# Fitting a nanobody to a DUF1902 domain

A protein surface that mixes charged and nonpolar groups poses a chemical problem: a binder gains by covering the nonpolar ones, but pays for every polar group it strips of water without supplying a partner. Here the surface belongs to a bacterial DUF1902 domain-containing protein, and the binder is a nanobody. All structures and binding changes described are computational predictions, not experimental observations.

Target sequence: MPNLLFVRAEWDAEAGVWVATSDDVPGLATEAETMEALSAKLDEMIPELLDANGYPDGSEVSFELLARKFSVAHRRTPA

Starting nanobody: EVQLVESGGGLVQAGGSLRLSCVASGITLDSQWSAWYRQPPGNERDWVATIGKAHKYYADSVKGRFTVSRDNAKNTLYLQMNSLEPEDTATYYCWDHPSKIWGQGTLVTVSS

Backbone model:
């Protein structure tokens, strides 16, 4: 198991949620409306998915959450 | 109290289809993360599919053949398995993240 797990969060504008996935944690696919909620969810889910996949229990696991959001900022429109 | 009960397994020939069900009691599956795993005989438990609030995710080995779905009115998680192969032979388990429990499993045997 790697010492550092990478988790990617992508903004889904159609669904209005952040979607978290990871190539390092099999089965990790979750969403939340805010990054704070997503991070709290990942703190609980990652250990549980590792346990479900038979990784040694009792180990600390480190992960990095990298989020990306495309946005367009609008300047004031002429009347 | 909280239970997940899988059903729908059985013996099927290669190329056939089965639909697995996982009925939850004591919890609500609505808007929760739920998943299907399988354990082939003599092997480790493998991830199959996950259904969340907005999206569905599949292992590469089942993509295009399996479909996960959820019926919130029946509090039931489904796995539609098409084009079954002998390599799909396993005991299939559902998993519900918030309750942190597994079902008892349902055996799927795919013969050639």
């Amino acid at each position: 198991m790697p010492n550092l797990l990478f988790v990617r969060a992508e903004w889904d504008a159609e669904a209005g949620v952040w979607v978290a996935t990871s190539d390092d944690v099999p089965g990790l696919a979750t969403e939340a409306e805010t990054m704070e909620a997503l991070s709290a969810k990942l703190d609980e889910m990652i250990p549980e998915l590792l346990d479900a996949n038979g990784y040694p229990d009792g180990s600390e696991v480190s992960f990095e959450l990298l989020a990306r959001k495309f946005s367009v900022a609008h300047r004031r429109t002429p009347a | 109290e909280v239970q997940l009960v899988e059903s729908g397994g059985g013996l099927v020939q290669a190329g056939g289809s089965l639909r697995l069900s996982c009925v939850a009691s004591g919890i609500t599956l609505d808007s929760q993360w739920s998943a299907w795993y399988r354990q082939p005989p003599g092997n480790e438990r493998d991830w199959v599919a996950t259904i969340g609030k907005a999206h569905k995710y599949y292992a590469d080995s089942v993509k295009g053949r399996f479909t996960v779905s959820r019926d919130n009115a029946k509090n039931t998680l489904y796995l539609q398995m098409n084009s079954l192969e002998p390599e799909d032979t396993a005991t299939y388990y559902c998993w519900d993240h918030p309750s942190k429990i597994w079902g008892q499993g349902t055996l799927v045997t795919v013969s050639s």

Numbering runs sequentially along each chain and follows no antibody scheme. Residues belong to the nanobody unless marked as the target's. Each mutant is built on, and compared with, the best design so far, called the working design.

## CDR2 and its surroundings

Versus the starting design, the Thr50Tyr/Tyr57Ser mutant is predicted to be the weaker binder. It adds an aromatic ring at one end of the CDR2 loop and removes one from the other. Neither design can be placed reliably on the target, so no contact explains the result.

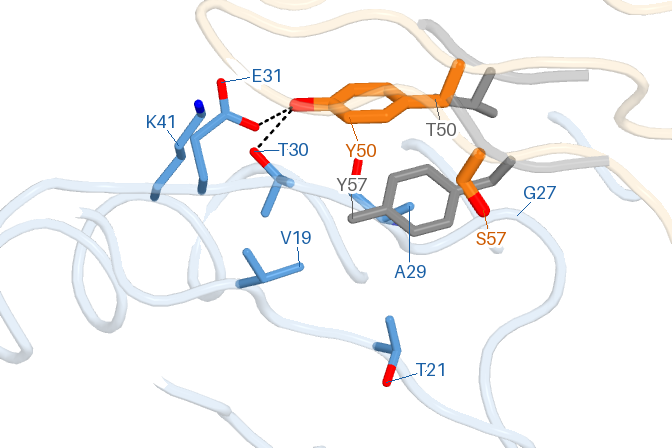
Thr50Tyr and Tyr57Ser near target Thr21, Gly27 and Ala29, with old side chains gray, new ones orange and target residues blue. Here and below, any dashes link polar atoms that lie close in one sampled model; the text goes by what most predictions agree on, which may be fewer bonds.

For binding, Gly52Asp/Lys53Trp/His55Phe is predicted to be harmful. CDR2 becomes bulkier and more acidic, but how it would meet the target remains unresolved.

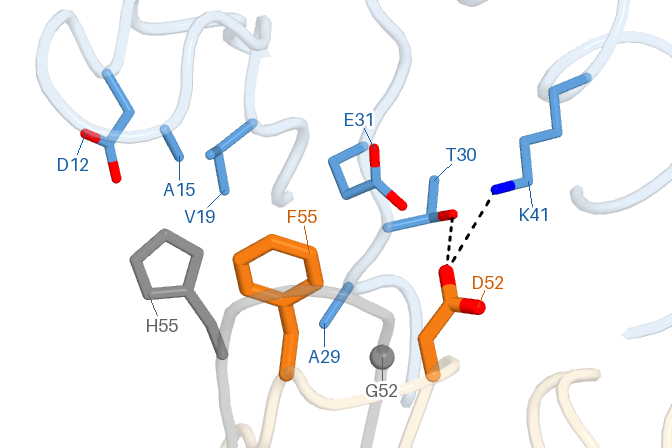
His55Phe and Gly52Asp with target Asp12, Val19 and Glu31.

With Gly52Ile and Lys100Tyr in place, the nanobody plausibly binds worse, according to the model. These more hydrophobic residues in CDR2 and CDR3 again yield no dependable structure to interpret.

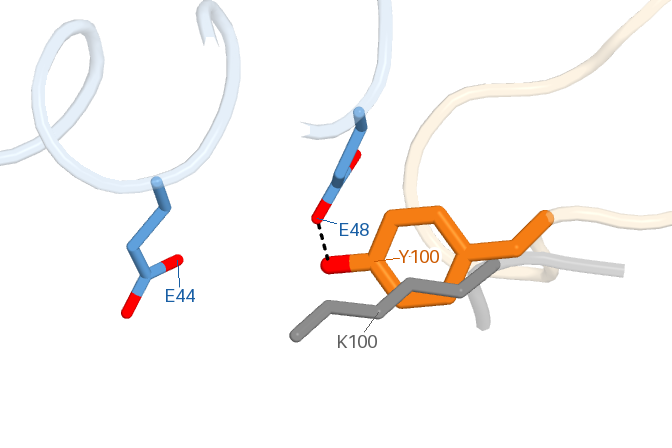
Lys100Tyr with target Glu44 and Glu48.

If CDR2 receives Lys53Ile, Ala54Ser and His55Thr, the nanobody is expected to bind less strongly. Its placement is still uncertain, and the starting sequence remains the working design.

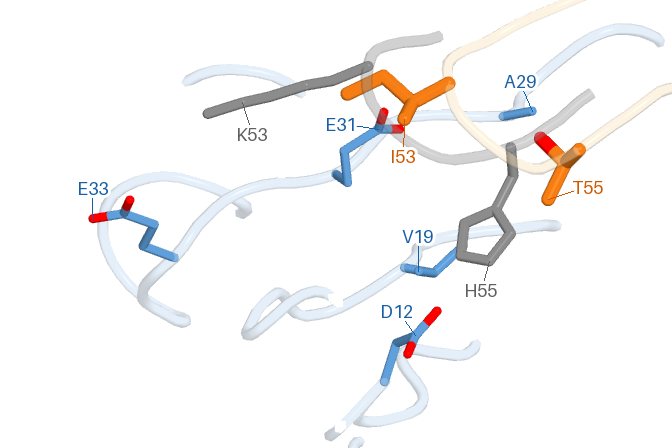
His55Thr and Lys53Ile with target Asp12, Glu31 and Glu33.

Against that sequence, the Gly52Thr/Lys53Arg/Ala54His mutant is predicted to be the stronger binder. A defined complex now appears, with CDR2 against a target strand. Thr52 packs against target Glu31 and hydrogen-bonds to it. His54 rests on target Ala15 and Glu31, making a backbone hydrogen bond to the latter, while Arg53 only grazes that glutamate. Polar partners for target Glu31 may anchor the loop, although no single mutation can be credited. All three are carried forward.

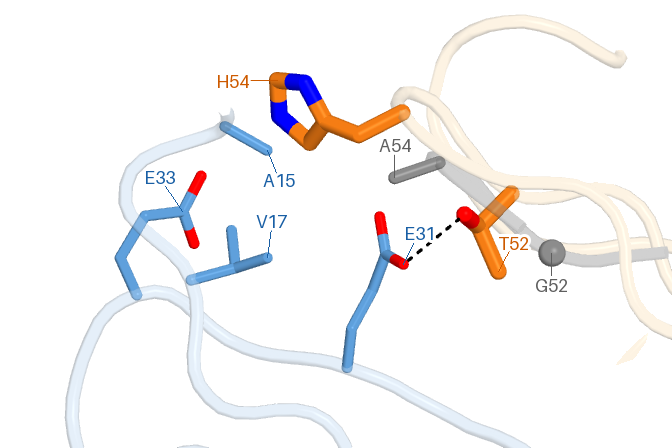
Ala54His and Gly52Thr with target Ala15, Val17 and Glu31.

Arg53Gly is predicted to be of little consequence for binding. Glycine, like arginine, hardly meets target Glu31, and elsewhere Trp33 gains a hydrogen bond to the backbone of target Ala29. The arginine side chain therefore seems dispensable, but with no clear gain from removing it, it stays.

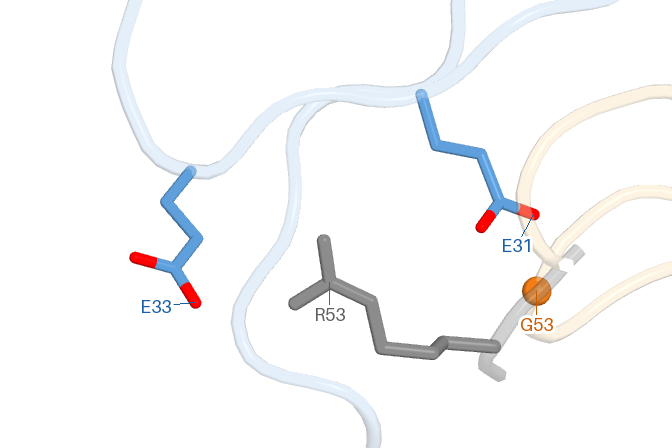
Arg53Gly with target Glu31 and Glu33.

With Thr50Tyr and Arg53Asn in place, modelled binding is worse. The old residues only brush target Ala29 and Glu31, respectively, yet the mutant loses its defined placement. Since position 53 tolerates glycine, crowding by Tyr50 is a reasonable suspicion, though that mutation is not tested alone.

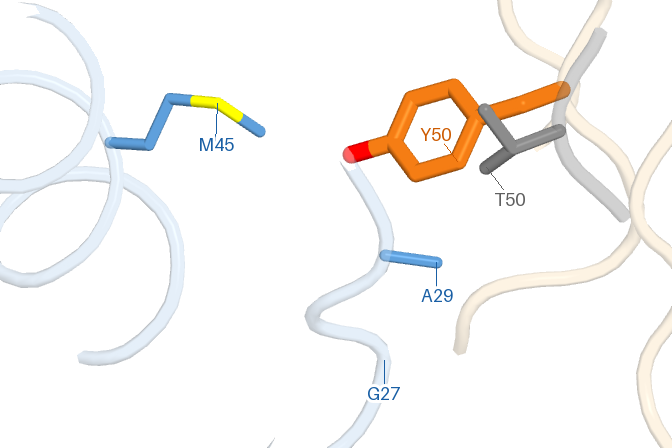
Thr50Tyr with target Gly27, Ala29 and Met45.

## Across the three loops

If the working design receives Gln32Glu and Pro98Phe, it is expected to bind more strongly. In CDR1, Gln32 has no lasting target contact, whereas Glu32 forms a salt bridge with Lys41 on a target helix. Position 98 in CDR3 has no steady partner before or after. Trp33 gains hydrogen bonds to the backbone of target Gly27 and Ala29, and framework Tyr37 gains one to target Asn53, while Lys100 loses its salt bridge to target Glu44. The new charge pair is the simplest explanation, but Phe98 could act through loop shape. Both mutations are kept.

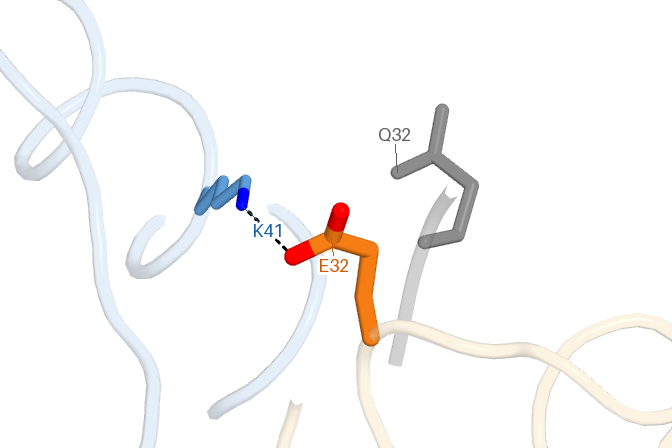
Gln32Glu with target Lys41.

Versus this working design, the Arg53Tyr mutant is predicted to be the weaker binder. Either side chain merely skims target Glu31, but Trp33 loses its hydrogen bond to target Gly27, and Thr52 its packing against target Ala29. Because glycine was tolerated here, the ring disturbing other contacts is a likelier cause than the missing charge.

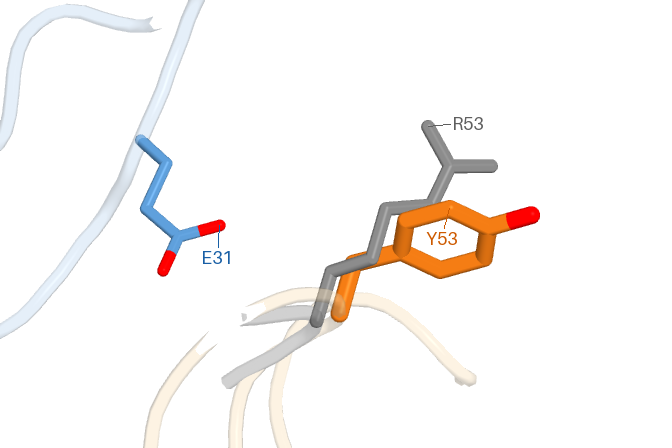
Arg53Tyr with target Glu31.

His55Gln/Phe98Met/Lys100Asn is predicted to be very harmful to binding. In the working design, His55 packs against target Asp12, hydrogen-bonds to it and makes a backbone hydrogen bond to target Glu31. Phe98 has no steady contact, and Lys100 lightly touches target Glu48 and Asp51. The mutant cannot be placed reliably. His55 has the most to lose, though the three effects cannot be separated.

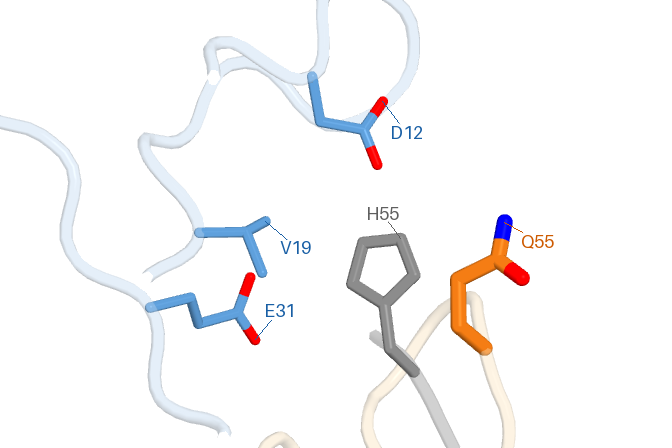
His55Gln with target Asp12, Val19 and Glu31.

With His54Lys and His55Arg in place, modelled binding is far worse. The histidines supply packing and hydrogen bonds at target Glu31 and Asp12, and no dependable complex survives their replacement. Positive charges might seem ideal beside these acids, but the site probably needs the compact shape and bonding geometry of at least one imidazole ring.

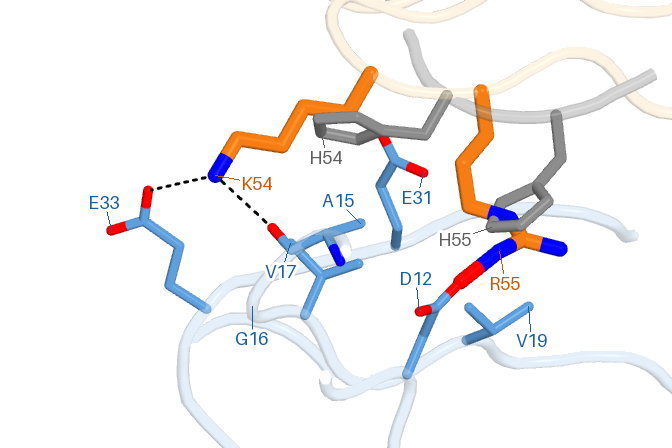
His54Lys and His55Arg with target Asp12, Ala15 and Glu31.

## The target's helical face and neighboring loop

If CDR1 receives Trp33Tyr, the nanobody is expected to bind more strongly. Tryptophan hydrogen-bonds to the backbone of target Gly27 and Ala29 and lies against target Met45 and Leu49. Tyrosine keeps that packing and the bond to target Gly27, and now packs against target Ala29. Lys100 regains its salt bridge to target Glu44, although Tyr37, Thr50 and His55 lose hydrogen bonds to target Asn53, Gly27 and Glu31, respectively. These mixed changes do not clearly explain the gain; the smaller ring may simply fit better. Tyr33 joins the working design.

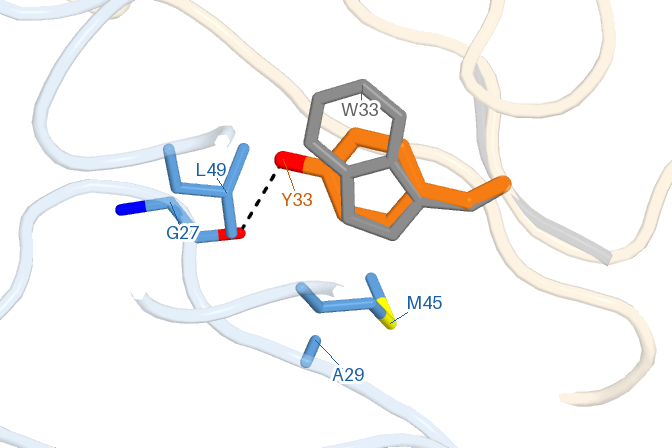
Trp33Tyr with target Gly27, Ala29, Met45 and Leu49.

Versus the working design, the Thr52Ser/Arg53Pro/His97Tyr mutant is predicted to be the weaker binder. Ser52 keeps the hydrogen bond to target Glu31 but, lacking threonine's methyl group, no longer packs against target Ala29. Pro53 remains marginal to the interface and may constrain the loop. In CDR3, His97 packs against target Glu44 and hydrogen-bonds to target Glu48, whereas Tyr97 lies against target Met45 and Glu48. Tyr37 recovers its bond to target Asn53, but Lys100 loses its salt bridges to target Glu44 and Glu48. Any of these losses could contribute.

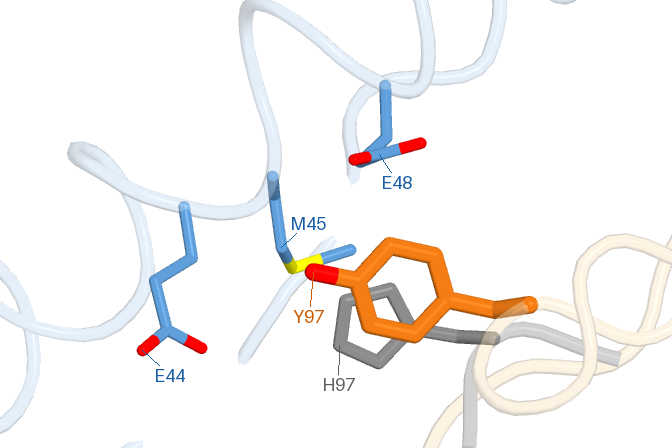
His97Tyr with target Glu44, Met45 and Glu48.

For binding, Ser31Ile/Lys56Thr/His97Leu is predicted to be beneficial. Leu97 trades histidine's contacts with the target glutamates for packing against target Met45 and Leu49, a natural match for an aliphatic side chain, and Tyr37 regains its bond to target Asn53. Positions 31 and 56 have no persistent target contact in either form. Leucine is thus the likeliest contributor, though it is not tested alone, and all three mutations are carried forward.

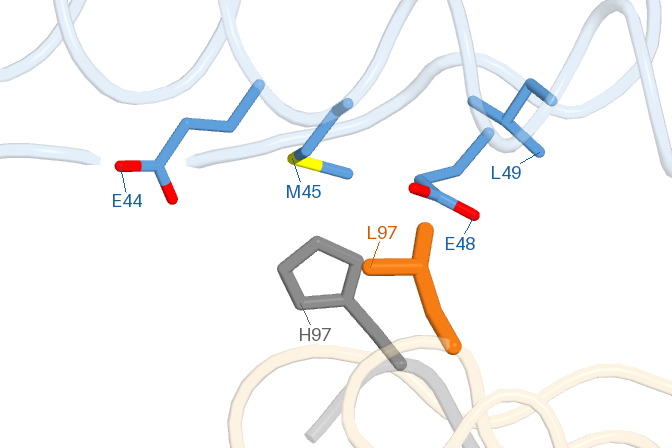
His97Leu with target Glu44, Met45, Glu48 and Leu49.

With Tyr33Leu in place, the nanobody plausibly binds worse in the model. Leucine still reaches target Met45 but gives up tyrosine's hydrogen bond to the backbone of target Gly27 and its packing against target Gly27 and Ala29. Thr50 picks up a bond to target Gly27, while Lys100 loses its salt bridge to target Glu48. Hydrophobicity alone appears insufficient at position 33.

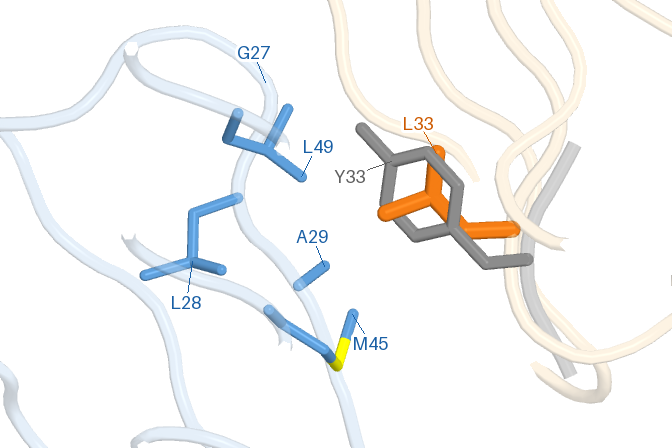
Tyr33Leu with target Gly27, Ala29 and Met45.

## CDR2 at the target strand

If the working design receives Thr50Val, Thr52Asp and Arg53Leu, it is expected to bind much less strongly. Asp52 replaces a hydrogen bond to target Glu31 with a nearby negative charge and gives up the packing against target Ala29. Val50 now packs against that alanine, which Thr50 only brushed, and Leu53 stays peripheral. His55 gains contacts with target Asp12 and Glu31, and Tyr57 with target Val19, while Tyr37 parts from target Ala52. Repulsion between the carboxylates probably outweighs the gains.

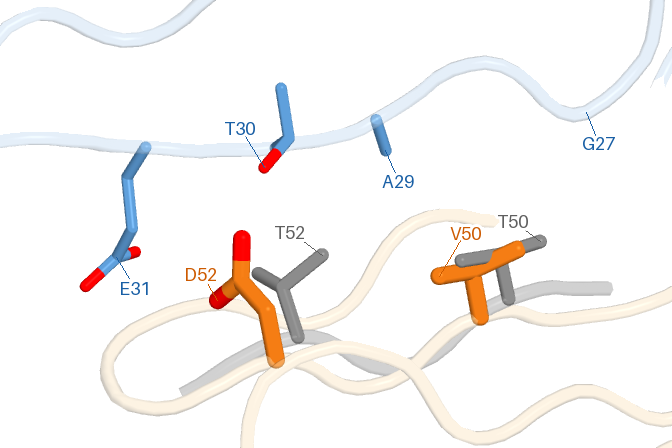
Thr52Asp and Thr50Val with target Gly27, Ala29 and Glu31.

## The whole interface

The best design carries Ser31Ile, Gln32Glu, Trp33Tyr, Gly52Thr, Lys53Arg, Ala54His, Lys56Thr, His97Leu and Pro98Phe. It is predicted to bind far better than the starting nanobody, through a confidently modelled interface.

Final nanobody: EVQLVESGGGLVQAGGSLRLSCVASGITLDIEYSAWYRQPPGNERDWVATITRHHTYYADSVKGRFTVSRDNAKNTLYLQMNSLEPEDTATYYCWDLFSKIWGQGTLVTVSS

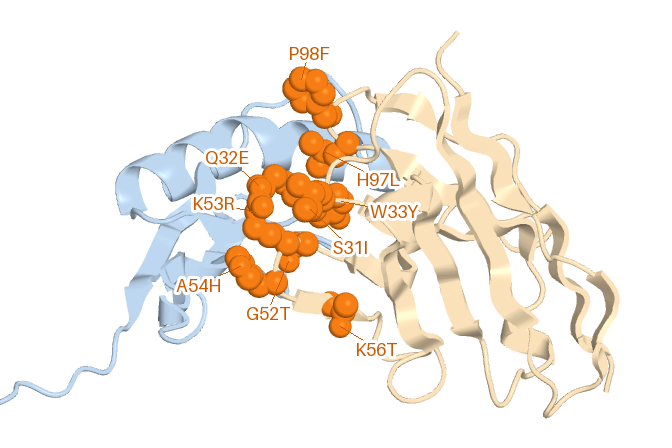
The final complex, with the target pale blue, the nanobody pale orange and side chains that differ from the start as orange spheres.

Beside the target's acidic strand residues, the predictions favor compact hydrogen-bonding side chains: Thr52 and His54 at target Glu31, and His55 at target Asp12, with Tyr57 covering target Thr21 and Ala29. At position 33 they favor an aromatic donor that reaches both the backbone of target Gly27 and the side chain of target Met45, with tyrosine the best of those tried.

On the helical face, the favored design sets nonpolar Leu97 against target Met45 and Leu49, and pairs Glu32 with target Lys41 and Lys100 with target Glu48. Unmutated aromatics complete the interface: Tyr37, Trp95 and Trp102 gather around target Ala52, and Trp47 covers target Pro26 and Gly27.

The predictions disfavor leucine at 33 and tyrosine at 53. Less certainly, because the evidence comes from combined mutations, they also disfavor an acid at 52, long basic side chains at 54 and 55, and a bulky ring at 50.